Engineer: The target is translation initiation factor 5A, with this sequence: MTGPMPIKDLKPGSYVMVDNEPCKVLSITKSKPGKHGSAKAKVETMGLFDNKKRMIMKPASATVVVPLIEKKKAQVLSTSGDIAQLMDMEDYSTFEAKVPGEMKSSVQPGNEISYWKIGDRILLRE

The starting antibody Fv is: VH: EVQLVESGGGLVQPGGSLRLSCAASGFTDSSFDLHWVRQAPGKGLEWVAYIRTSDGKIYYADSVKGRFTISADTSKNTAYLQMNSLRAEDTAVYYCARLDFEYDSSSGTYILVEYWGQGTLVTVSS VL: DIQMTQSPSSLSASVGDRVTITCRASQSIRNALAWYQQKPGKAPKLLIYSASYLASGVPSRFSGSRSGTDFTLTISSLQPEDFATYYCQQNRGGRRTFGQGTKVEIK

The two are predicted to dock like this:
Amino acid sequence: MTGPMPIKDLKPGSYVMVDNEPCKVLSITKSKPGKHGSAKAKVETMGLFDNKKRMIMKPASATVVVPLIEKKKAQVLSTSGDIAQLMDMEDYSTFEAKVPGEMKSSVQPGNEISYWKIGDRILLRE
Amino acid sequence: EVQLVESGGGLVQPGGSLRLSCAASGFTDSSFDLHWVRQAPGKGLEWVAYIRTSDGKIYYADSVKGRFTISADTSKNTAYLQMNSLRAEDTAVYYCARLDFEYDSSSGTYILVEYWGQGTLVTVSS
Amino acid sequence: DIQMTQSPSSLSASVGDRVTITCRASQSIRNALAWYQQKPGKAPKLLIYSASYLASGVPSRFSGSRSGTDFTLTISSLQPEDFATYYCQQNRGGRRTFGQGTKVEIK
Repeated sequence: MTGPMPIKDLKPGSYVMVDNEPCKVLSITKSKPGKHGSAKAKVETMGLFDNKKRMIMKPASATVVVPLIEKKKAQVLSTSGDIAQLMDMEDYSTFEAKVPGEMKSSVQPGNEISYWKIGDRILLRE
Repeated sequence: EVQLVESGGGLVQPGGSLRLSCAASGFTDSSFDLHWVRQAPGKGLEWVAYIRTSDGKIYYADSVKGRFTISADTSKNTAYLQMNSLRAEDTAVYYCARLDFEYDSSSGTYILVEYWGQGTLVTVSS
Repeated sequence: DIQMTQSPSSLSASVGDRVTITCRASQSIRNALAWYQQKPGKAPKLLIYSASYLASGVPSRFSGSRSGTDFTLTISSLQPEDFATYYCQQNRGGRRTFGQGTKVEIK
């Protein structure tokens, strides 16, 4: 699901597109308006794929783009080093993904894992 | 030894209801992906419904949506198909099919397999 | 829903022949296509998934391929036990659609 969302509706843990990167909201700070009533929103985010911080600085009335996140399941078929071969449980498609170090114990052949598809990109989840 | 056994088929009048069961044995996982597929006498295969118990994902064919309900009881390793408002065109052999994987030592990877029950006949006739 | 047009509806072939069966999807389904075999009075059996991968226990004489929205099941050397009806099934996006089937008769 994509489309504009009011920046005021964001909260920590929400997801937002920043410079074409899907990011997770870490914090939201709203400044009080001056005498002319224009409030600003400062949104600190972390990139889902690259772990880079990005900032949104916009009027509180502005909108942001929310990424379409498809939450899916896969079977781990095999592993080689830090790469896993997986199969999507709905359409049986196979793909490779890099295994984050913290997930190495759960991403083992024979296990079912969660993953997110965001456009053409894959993010492994617990 | 893996087995799927459908039950609950029989003769029912139009407008009536039946509940089909698909009981599994020999599977080790508590969660499962399961389909119901039907075949009218002398006709081809028609997919009916799907459930993934790990996150509750459900899909229905348009021909049964609103009339049929798929459900599961993972503690009994059993899936169900509640069929309401039955029509003559629902007359078919109903199969359940469950996704699984077999380890192939020669390739060092898991390979998809589907297990199917023997089918249960539902006849909708006055 | 995505429609699957399967051809031919039936064919006759001799043991040892190369047999091909085709399916066309009404829109792109990428590789989300499976092939099933069904013998009279039996449940279907999964042969091919993701367009070209053999399911467990399936003989290597079976193969699948894709060109765009066209999909092909090939039996490289037909055996007597291959008498059956074959179905393609798309499974893109969680909902499934079978083709109408191809009956293979062995002389």

Analyst: Every structure and binding effect discussed here is a computational prediction, not a measurement.

Engineer: Numbering sequentially along each chain, the first variant combines heavy Y110W, light N91T and light R96M. How does it fare?

Analyst: It comes out behind the starting design in the prediction. Heavy Y110, in CDR-H3, lies against target L77, P109 and G110 and shares a backbone hydrogen bond with L77. In CDR-L3, light N91 touches target D91, and light R96 hydrogen-bonds to the backbone of target E90, which a methionine side chain cannot do. The variant has no reliable pose, so the cause stays open.

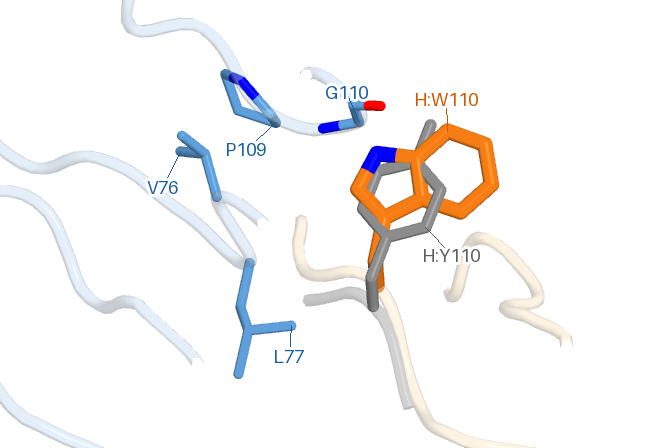
Heavy Y110W is shown with the old side chain gray, the new one orange, and target V76, L77, P109 and G110 blue. These views use one predicted model apiece and draw its polar contacts as dashes; the text goes by what most predictions agree on, which may be fewer bonds.

Engineer: What about heavy F101Y, T109Y and Y110V, all in CDR-H3?

Analyst: Predicted binding is far weaker than for the starting design. Heavy F101 sits against target Q75, L77, M87 and M89, while heavy T109 and Y110 both hydrogen-bond to the backbone of target L77. Adding a hydroxyl to this largely hydrophobic patch could be costly, as could reshaping the loop beside it, but the new side chains cannot be placed with confidence.

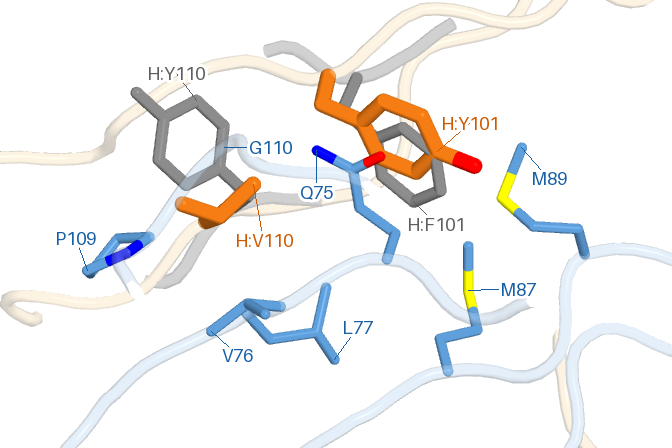
Heavy Y110V and F101Y appear with target Q75, V76, L77, M87, M89, P109 and G110.

Engineer: And heavy D33E and Y110W with light R96L?

Analyst: That set is predicted to be harmful, so the starting design stays. Heavy D33, in CDR-H1, lies near the similarly charged target E112, and glutamate keeps that charge. Leucine at light 96 cannot donate arginine's hydrogen bond to target E90. With no trustworthy pose, these are only possible reasons.

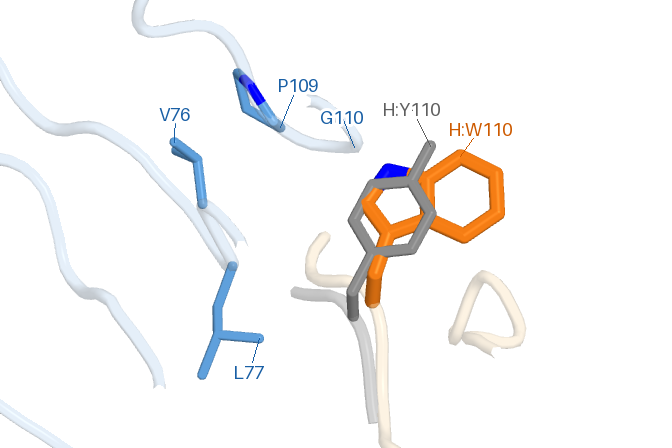
Heavy Y110W, laid onto the earlier design's pose, is shown beside target V76, L77, P109 and G110.

Engineer: What does heavy L34M do alone?

Analyst: Predicted binding is stronger, and this becomes the running best. Neither leucine nor methionine at this CDR-H1 position makes a lasting target contact. Elsewhere, light N91 gains a hydrogen bond to the backbone of target E90. Altered packing within the antibody may shift the loops, though that is an inference.

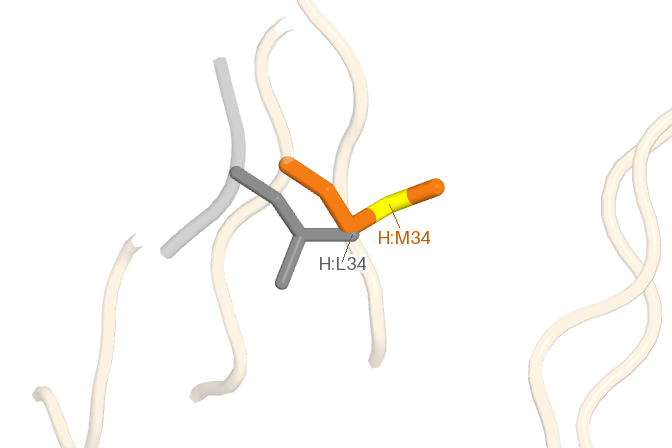
Heavy L34M is shown with no target residue near enough to draw.

Engineer: On that background, what comes of heavy Y59W and Y110M with light R30G?

Analyst: Predicted binding is about the same, and the mutations are not kept. Heavy W59 still rests on target E90 but lacks tyrosine's hydrogen bond. Heavy M110 preserves the backbone bond and packing, so those contacts need no ring. Light G30 removes a positive charge near target K117. Meanwhile heavy K57 gains a hydrogen bond to the backbone of target K71, and heavy L112 leaves target M87. Gains and losses may cancel.

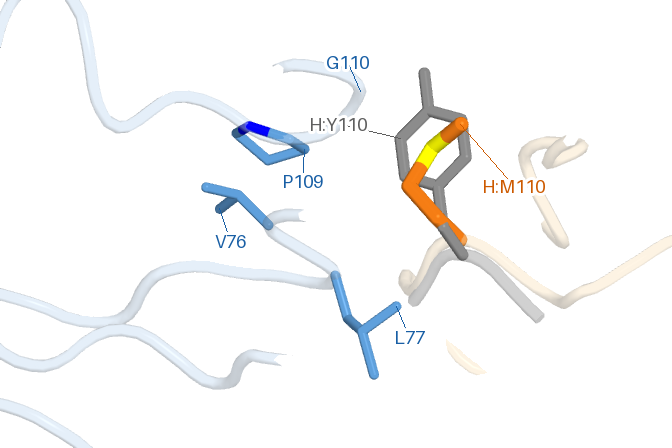
Heavy Y110M is drawn with target V76, L77, P109 and G110.

Engineer: How about heavy L112P with light N31D and R96K?

Analyst: This variant falls behind the running best in the prediction. Heavy L112 lies against target M87 and Y92, light R96 bonds to the backbone of target E90, and light N31 has no stable contact. Proline could both remove packing and distort CDR-H3, but the variant's pose is too uncertain to confirm that.

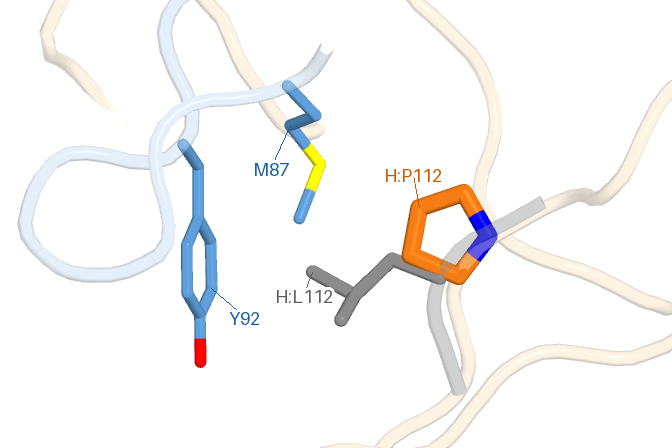
Heavy L112P appears beside target M87 and Y92.

Engineer: What happens with heavy D33I and L99I plus light N31D?

Analyst: The variant comes out ahead in the prediction, and all three mutations join the running best. Heavy I33 removes the negative charge near target E112 and settles against target M89. Heavy I99 touches target Y92 as leucine did, and light D31 has no lasting partner. Heavy F101 loses contact with target L77, and heavy E114 loses its hydrogen bond to target Y92. Trading repulsion for hydrophobic contact is a plausible source of the gain, although no variant isolates it.

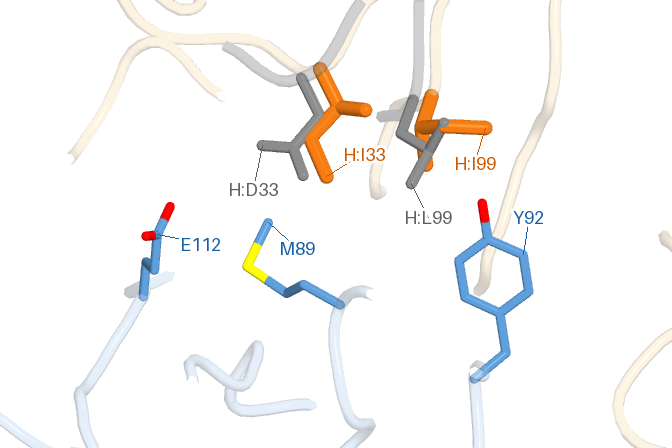
Heavy D33I and L99I are shown with target M89, Y92 and E112.

Engineer: And heavy S54R, in CDR-H2?

Analyst: It is predicted to be harmful. Serine hydrogen-bonds to target E112, whereas arginine lies against it and forms a salt bridge. Those contacts look favorable and do not explain the loss. Perhaps confining a long, charged side chain near target K73 costs more than the bridge returns.

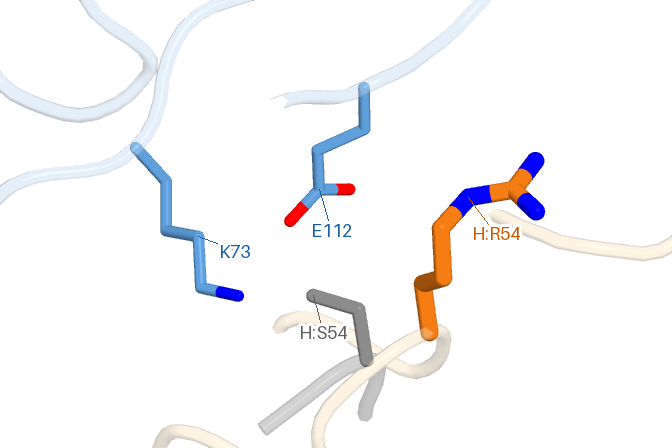
Heavy S54R is drawn with target K73 and E112.

Engineer: What about heavy R52Y and Y110E with light G94S?

Analyst: Predicted binding is weaker. Heavy Y52 gives up arginine's salt bridge to target E90, keeps target K73, and adds contact with M89 and a hydrogen bond to E112. Heavy E110 retains tyrosine's contacts, and light 94 only grazes target E90 either way. Heavy H35, K57 and F101 gain contacts with target Y92, E90 and L77, respectively. A charge against nonpolar target L77 and P109 may be the cost, but the mutations are not separated.

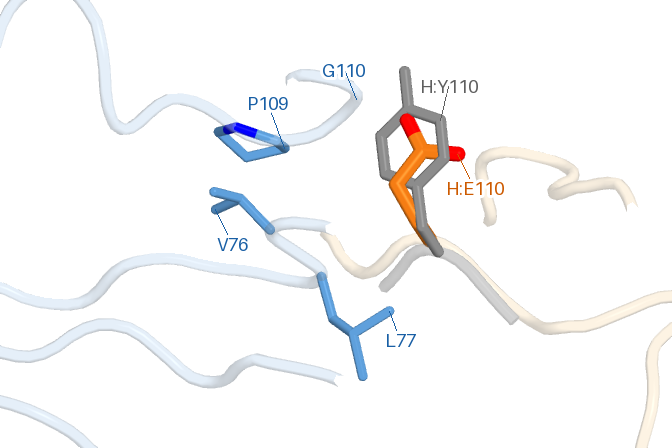
Heavy Y110E appears with target V76, L77, P109 and G110.

Engineer: How does heavy Y50F fare?

Analyst: It is predicted to be harmless, with no gain, and is not kept. Either ring at this CDR-H2 position only brushes target M89 and E90, suggesting that the hydroxyl matters little in this background.

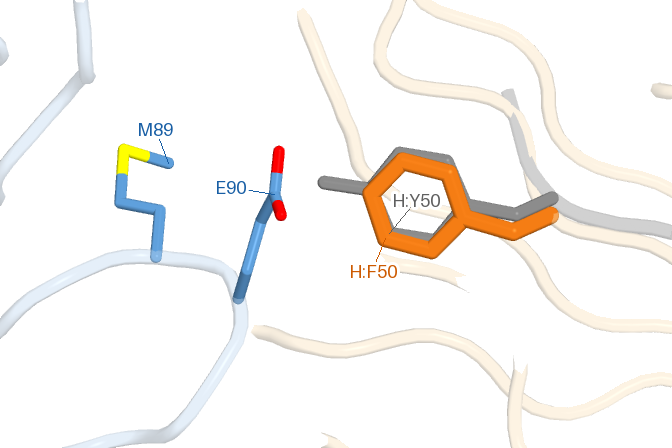
Heavy Y50F is shown near target M89 and E90.

Engineer: What of heavy S31H and L112I with light Y49W?

Analyst: They come out about level in the prediction, so the running best stands. Heavy H31 loses serine's faint touch on target E112. Heavy I112 keeps target Y92 but drops M87, while light W49, in the framework, covers both as tyrosine did. Heavy F101 replaces heavy I99 against target Y92. Heavy Y110 loses its backbone bond, light N91 leaves target D91, and light R92 nears the like-charged target K117. The contacts do not explain why these losses cost so little.

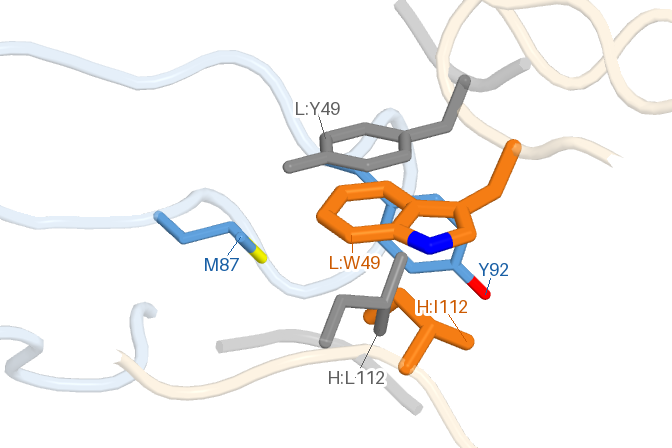
Light Y49W and heavy L112I are drawn with target M87 and Y92.

Engineer: And heavy D29S and R52F with light R96K?

Analyst: Predicted binding is essentially unchanged, and none is carried forward. Heavy F52 keeps target K73 and exchanges the salt bridge to E90 for contact with M89. Heavy K57 takes up a bridge to target E90, possibly compensating, though it also nears the positive target K72. Heavy H35 gains a hydrogen bond to target Y92. Light K96 preserves the bond to the target E90 backbone, and heavy 29 has no regular contact either way.

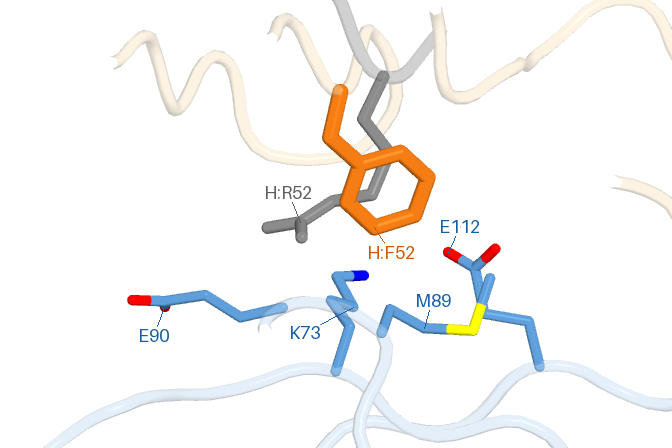
Heavy R52F appears among target K73, M89, E90 and E112.

Engineer: What does heavy I33L do?

Analyst: It is about even in the prediction, so isoleucine stays. Both side chains rest on target M89, which suggests that hydrophobic character matters more here than the exact branching.

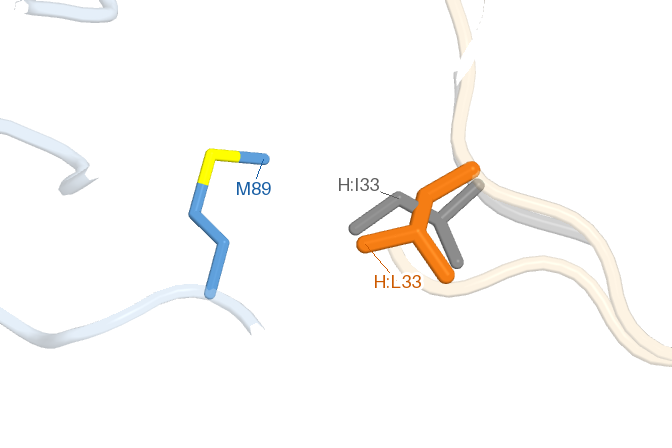
Heavy I33L is shown against target M89.

Engineer: How about heavy H35I, D55W and I99M?

Analyst: That variant comes out far behind in the prediction. In the running best, heavy D55 lies against target K73, heavy I99 meets target Y92, and heavy H35 just reaches that same ring. Replacing an acid with bulky tryptophan beside target K71, K72 and K73 may fit poorly, or the surroundings of Y92 may be disturbed. No dependable pose is available to decide.

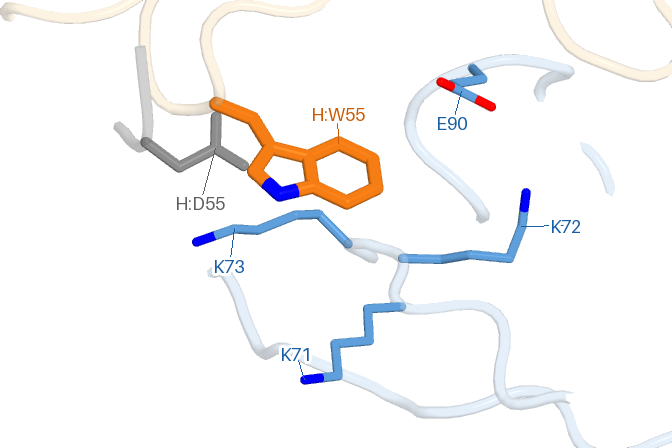
Heavy D55W is drawn with target K71, K72, K73 and E90.

Engineer: What comes of heavy R52F with light L33F and N91G?

Analyst: Predicted binding is stronger, and all three enter the running best. Heavy F52 loses the salt bridge to target E90 but spreads across target K73, M89 and E112. Light 33 has no sustained contact before or after, and light G91 only skims target D91, where asparagine made firmer contact. Heavy H35 gains a hydrogen bond to target Y92, and heavy K57 gains one to the backbone of target K71 while nearing K72. Since heavy R52F was level in other company, the light mutations may contribute, perhaps by adjusting loop shape.

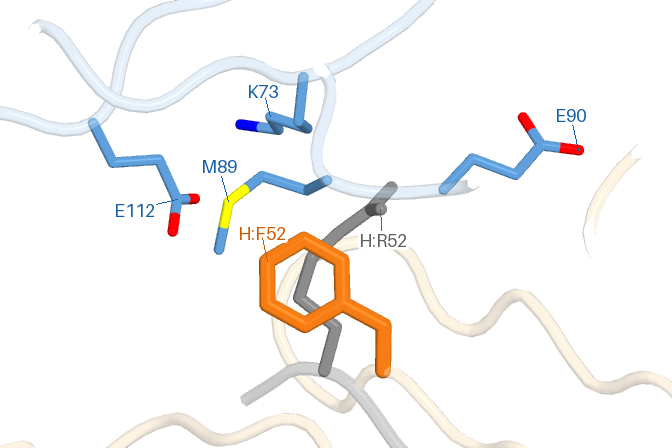
Heavy R52F is shown with target K73, M89, E90 and E112.

Engineer: And heavy Y59T?

Analyst: It is predicted to be harmful and is not kept. This CDR-H2 tyrosine both lies against target E90 and hydrogen-bonds to it, whereas threonine scarcely reaches it. Light Y53 gains a hydrogen bond to target Q85, apparently too little to compensate. As tryptophan was tolerated in an earlier combination, a large ring may matter more than the hydroxyl.

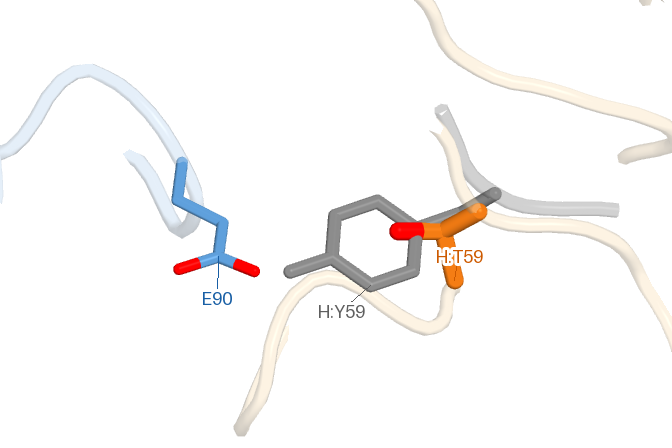
Heavy Y59T appears beside target E90.

Engineer: Which design is best overall?

Analyst: The one carrying heavy D33I, L34M, R52F and L99I with light N31D, L33F and N91G. Its predicted binding is far stronger than the starting design's, and its interface is modelled with confidence. Its sequence is: VH: EVQLVESGGGLVQPGGSLRLSCAASGFTDSSFIMHWVRQAPGKGLEWVAYIFTSDGKIYYADSVKGRFTISADTSKNTAYLQMNSLRAEDTAVYYCARIDFEYDSSSGTYILVEYWGQGTLVTVSS VL: DIQMTQSPSSLSASVGDRVTITCRASQSIRDAFAWYQQKPGKAPKLLIYSASYLASGVPSRFSGSRSGTDFTLTISSLQPEDFATYYCQQGRGGRRTFGQGTKVEIK

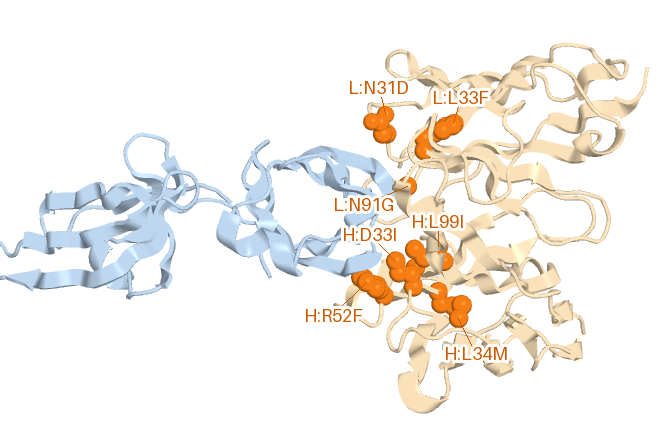
The whole final complex shows the target in pale blue and the binder in pale orange, with side chains that differ from the start as orange spheres.

Engineer: What does this target want from a binder?

Analyst: The predictions favor hydrophobic cover over target L77, M87, M89 and Y92. That means isoleucine or leucine at heavy 33, phenylalanine at heavy 52 and 101, aliphatic side chains at heavy 99 and 112, and an aromatic at light 49. Heavy 110 pairs with the backbone of target L77, and tyrosine or methionine appears to suit it.

Around that patch, they favor polar partners. Target E90 meets the large ring of heavy Y59, the charge of heavy K57 and a donor to its backbone at light 96. Small heavy S54 bonds to target E112, heavy H35 to target Y92, and light S50 to target T94. Methionine is preferred at heavy 34 despite having no stable contact.

The clearest things to avoid are arginine at heavy 54 and threonine at heavy 59, each predicted to weaken binding alone. Less certainly, because they were judged only in combinations, the predictions disfavor acids at heavy 33 or 110, tryptophan at heavy 55 or 110, proline at heavy 112, and nonpolar side chains at light 96.